Client: What is the target?

Consultant: HPr from Bacillota, the phosphocarrier protein of the bacterial phosphotransferase system.

Client: Here is its sequence: MIQFTYTIQDPQGIHARPAGMLVKEAAKFQSKCSVAGNGKTGDLKRIFSLMGMGIKAGMELTVSVEGPDEKEAAAALEAFLKANL

And here is the starting minibinder: SSESIEMAIVLAFLIMRSADPEEAAEELFEEAKEMGLSLEEVLQLMRDGHRIFKRAIRRKAGGPEERREYRYYDRKQEAAIRRMERLVRRDQQ

A model of the two together, with the target as the first chain:
């Protein structure tokens, strides 16, 4: 299992377009991809779960990745967050 | 509400980017059921997202290539919505 933290920089938080792109990115991998933030937990592969967390600018996320491709998935998700959120 | 509009937009985006819009509808249906969301509200969000997509594309001046691309994505949205309509109807029986 790999965990990392990231603080959202986008002033609109995790909004529609980056949320959809993030879900599509996570879906590329077999590993389980969970996220904790805003006092909630969610699944990065499920759009209703992710959007229901209400993640705003400046909130810190803890991303947890566990599975056969966890190294690749964690690297891709962290890169995505840094580049887009 | 702005949250409903945002969700409608993201659902339309996911369908547009899917390789199989009917499979995308099935996945949305399964997630919504698992989370206990209103299936009728999810269907309405998909319809609203389609309406927003159509409005956004119609405002662009378009040659033949843009019109073909519009029809391609419009058909994807329609297919996903029809599949969701059928799934919701079956669930009510």

Where does it sit?

Consultant: On a largely helical patch including the target's Ala16, Gly20, Met21, Ile47, Phe48 and Met51, with Arg46 in an adjoining loop. The structures and effects I describe are all computed, with outcomes taken from a model's interface score and unconfirmed by experiment.

Client: What do E6Q and R17L do to the binder?

Consultant: Together they are superior by the score, making this variant the current lead. Gln6 lies against the target's Met51, giving up Glu6's contacts with His15 and Ala16. Binder Arg17 only grazes the target's Lys24, whereas Leu17 covers Gly20 and Met21. Trading a positive charge near lysine for a nonpolar contact may help, but neither mutation is isolated.

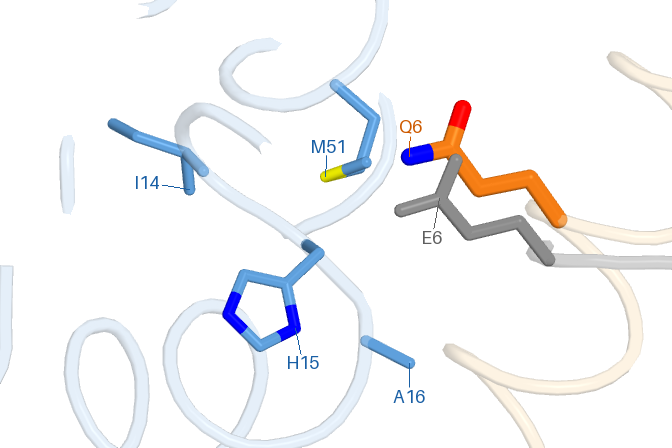
E6Q beside the target's Ile14, His15, Ala16 and Met51, with the old side chain gray, the new one orange and target residues blue. Each close-up shows one of several predicted models, with close polar atoms joined by dashes; the text follows the consensus of the predictions, so the two can differ.

Client: And M35F, in the second helix?

Consultant: It is expected to hurt. Binder Met35 touches the target's Phe48 and Ser49, while Phe35 keeps only Ser49. A flexible chain probably fits around Phe48 better than a rigid ring.

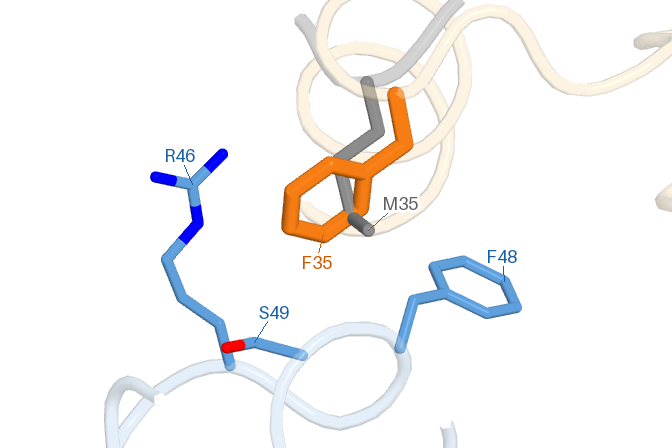
M35F with the target's Arg46, Phe48 and Ser49.

Client: What about M7L, in the first helix?

Consultant: That is inferior by the score. Binder Met7 spans the target's Phe48 and Met51, but the shorter, branched leucine reaches only Met51.

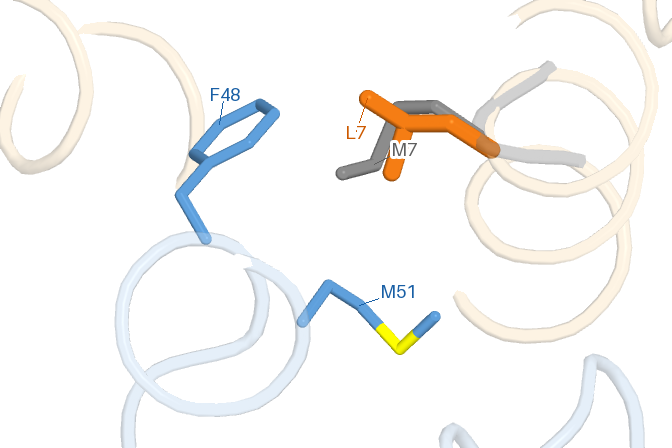
M7L with the target's Phe48 and Met51.

Client: How does E31Q fare?

Consultant: It is expected to hurt. Binder Glu31 hydrogen-bonds to the target's backbone at Ile47, Phe48 and Ser49. Gln31 retains only the Ile47 bond, and binder Met35 loses Ser49. A carboxylate likely suits the backbone NH groups at the start of this target helix better than an amide.

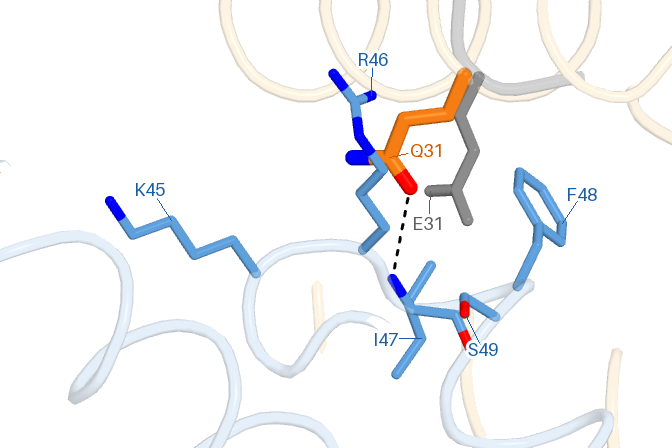
E31Q with the target's Lys45 through Ser49.

Client: Suppose we combine L17F and E31H?

Consultant: The variant is far inferior by the score, and the model cannot place it reliably. Losing binder Glu31's backbone bonds is a plausible cause, though replacing Leu17 over the target's Gly20 and Met21 could also matter.

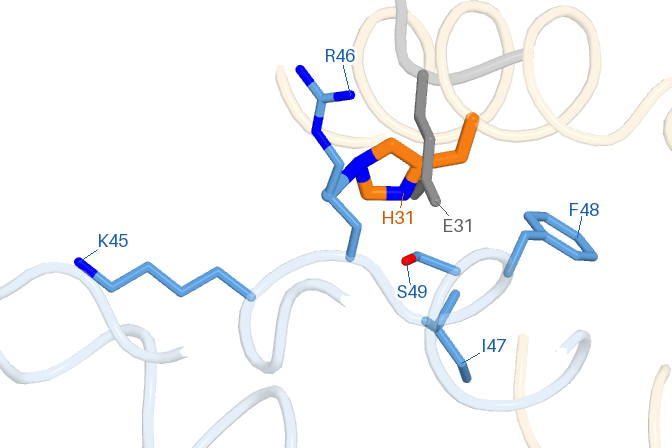
E31H with the target's Lys45 through Ser49.

Client: What happens with V10A?

Consultant: It is expected to help and joins the current lead. Alanine touches the same target residues as valine: Ala16, Ile47 and Met51. Binder Gln6 now bonds to Ala16's backbone and binder Leu11 reaches Ile47, although the binder's contacts from Gln6 to Met51, Phe13 to Ala16 and Leu17 to Gly20 disappear. The smaller side chain may let the helix settle more snugly.

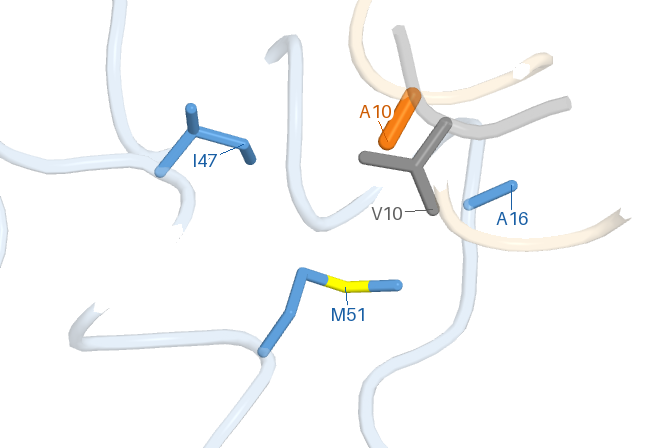
V10A with the target's Ala16, Ile47 and Met51.

Client: And L11D next door?

Consultant: It is expected to hurt badly, leaving no dependable predicted arrangement. Binder Leu11 rests against the target's Ile47 and Phe48, where burying a charge is probably costly.

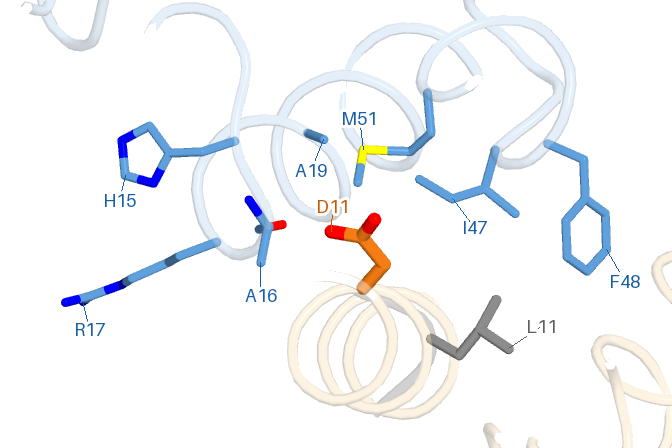
L11D, overlaid on the earlier design's pose, with target residues including Ile47, Phe48 and Met51.

Client: What does F13Y do?

Consultant: It is about level by the score, so the current lead keeps Phe13. Either ring lies against the target's Arg17, and the hydroxyl adds no evident interaction.

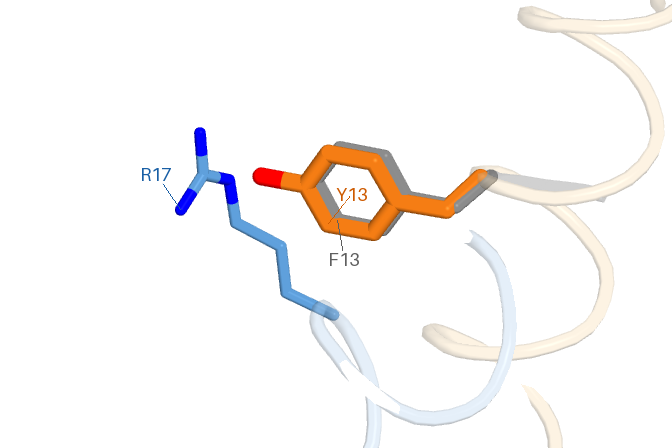
F13Y with the target's Arg17.

Client: How about Q6F with E30D?

Consultant: The pair is inferior by the score. Binder Phe6 merely brushes the target's Ala16 and Met51, and its side chain cannot replace Gln6's hydrogen bond. Binder position 30 hardly meets the target's Arg46 with either acid. I suspect the lost bond, though the effects are not separated.

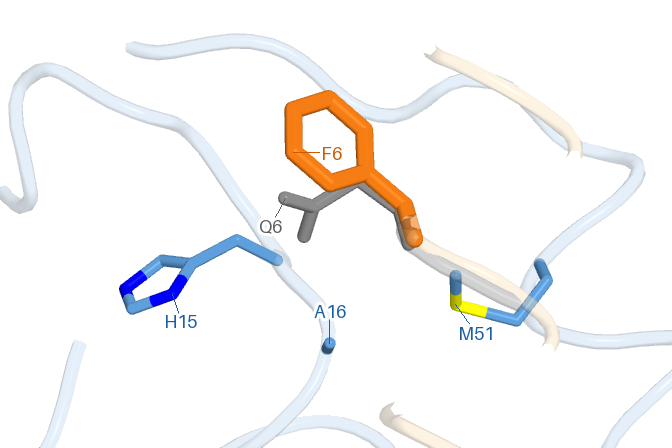
Q6F with the target's His15, Ala16 and Met51.

Client: And M7V with L17E?

Consultant: Together they are expected to hurt. Binder Val7 preserves the contacts with the target's Phe48 and Met51. Binder Leu17 now lies against the target's Met21 and Lys24, while Glu17 keeps only Lys24. Uncovering Met21 may contribute, as may the smaller side chain at position 7.

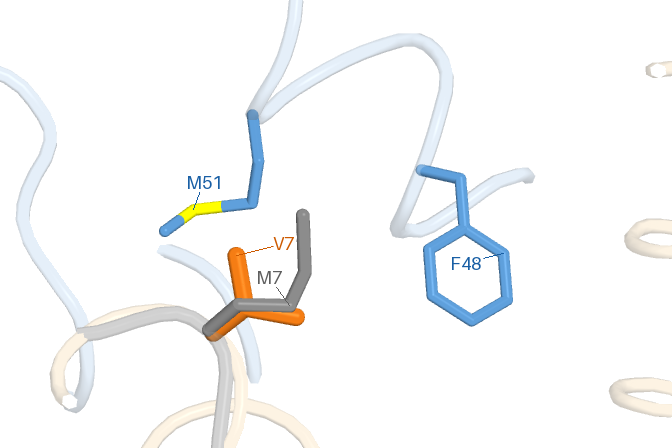
M7V with the target's Phe48 and Met51.

Client: What comes of A10F and L17W?

Consultant: By the score, this variant is far inferior. Binder Phe10 adds the target's His15 and Ala19, while Trp17 gains the target's Arg17 and Gly20 but leaves Lys24. However, binder Gln6 loses its backbone bond and Leu11 loses the target's Ile47. One or both bulky rings may shift the helix, so extra contacts need not mean a better fit.

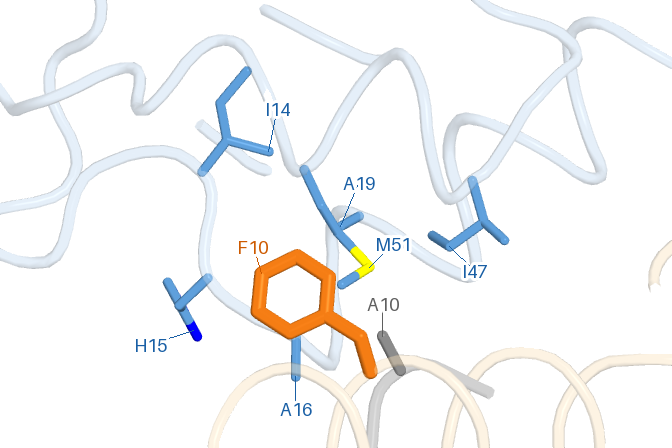
A10F with target residues including His15, Ala16, Ala19, Ile47 and Met51.

Client: What about L11W?

Consultant: It is expected to hurt greatly. Unlike leucine, tryptophan holds no consistent contact with the target, including Ile47 and Phe48. Taken with L11D, this suggests the position needs both nonpolar character and moderate size.

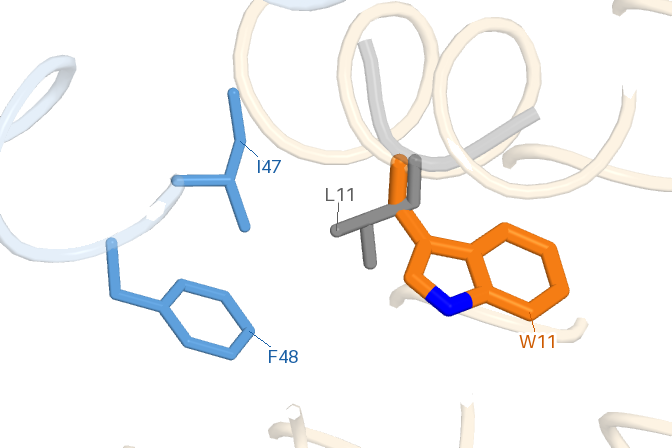
L11W with the target's Ile47 and Phe48.

Client: And I9F together with A32D?

Consultant: They are far inferior by the score. Binder position 9 touches the target's Ala16 either way. Binder Ala32 skims the target's Phe48, while Asp32 has no lasting target contact. These small differences do not explain the drop, though a charge near that ring could be unfavorable.

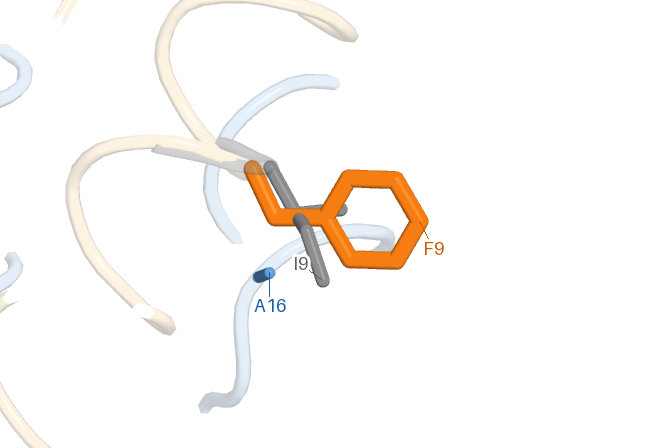
I9F with the target's Ala16.

Client: How does F13A compare?

Consultant: It is expected to hurt. Alanine still touches the target's Arg17, but phenylalanine and tyrosine probably offer arginine a broader face to lie against.

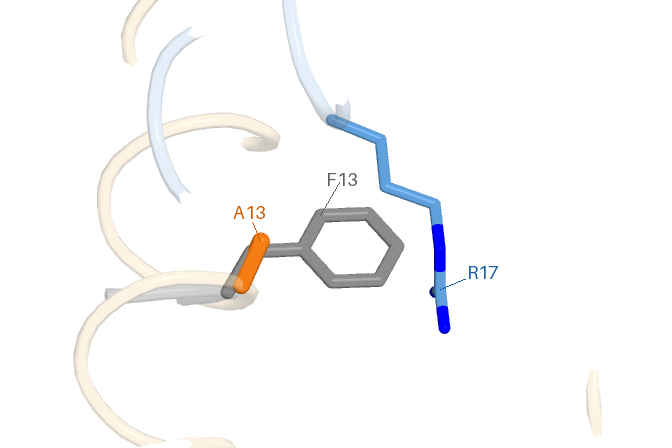
F13A with the target's Arg17.

Client: What of V42Y, in the third helix?

Consultant: The score marks it as far inferior. Tyrosine still meets the target's Phe48, as valine does, but binder Leu11 loses the target's Ile47. The large ring may crowd the binder residues surrounding Phe48.

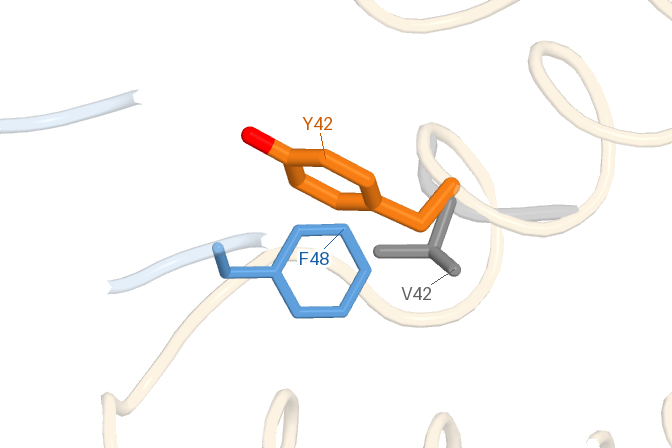
V42Y with the target's Phe48.

Client: And L14V?

Consultant: It is superior by the score and enters the current lead. Binder Leu14 touches the target's Val23 and Ile47, and Val14 keeps only Ile47. The contacts alone do not explain the gain, though less bulk may ease the fit.

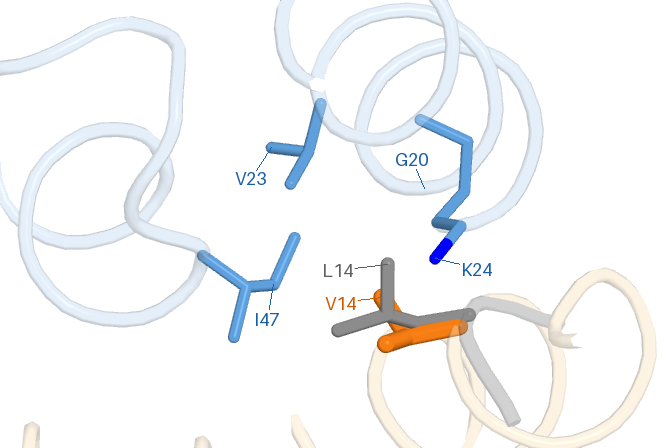
L14V with the target's Gly20, Val23, Lys24 and Ile47.

Client: Which design is best overall?

Consultant: The one carrying E6Q, V10A, L14V and R17L, far superior to the start by the score and with a confidently predicted interface: SSESIQMAIALAFVIMLSADPEEAAEELFEEAKEMGLSLEEVLQLMRDGHRIFKRAIRRKAGGPEERREYRYYDRKQEAAIRRMERLVRRDQQ

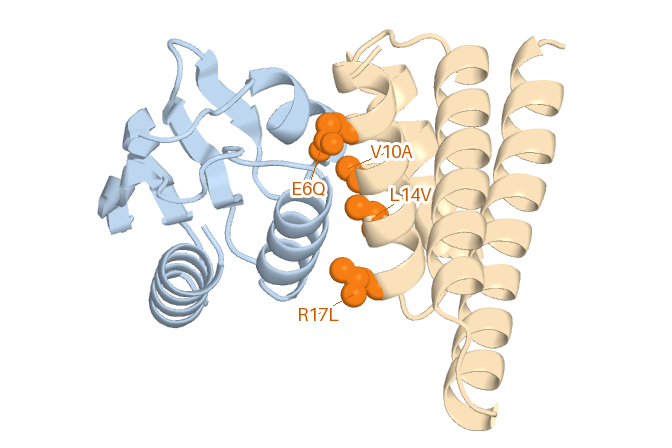
The final complex, with the target pale blue, the binder pale orange and side chains that differ from the start as orange spheres.

Client: So what does this target want from a binder?

Consultant: The predictions favor a fitted nonpolar pocket for the target's Phe48, formed by binder Met7, Leu11, Leu28, Met35, Leu37 and Val42. They also favor small side chains facing the target's Ile47, namely binder Ala10 and Val14, and an aromatic ring at binder position 13 against the target's Arg17. Binder Leu17 covers the target's Met21 and Lys24, though its contribution is never isolated.

Among polar contacts, binder Gln6 bonds to the target's Ala16 backbone, Ser18 bonds to Lys24, and Glu34 forms a salt bridge with Arg46. Glutamate is preferred to glutamine at binder position 31, beside the target's Arg46 and Phe48, although its backbone bonds are not evident in the final model.

The predictions argue against charge at binder position 11, large rings at 11, 35 and 42, and replacing Met7 with leucine. Bulk at position 10 is suspect too, since around this patch fit appears to matter more than added contact.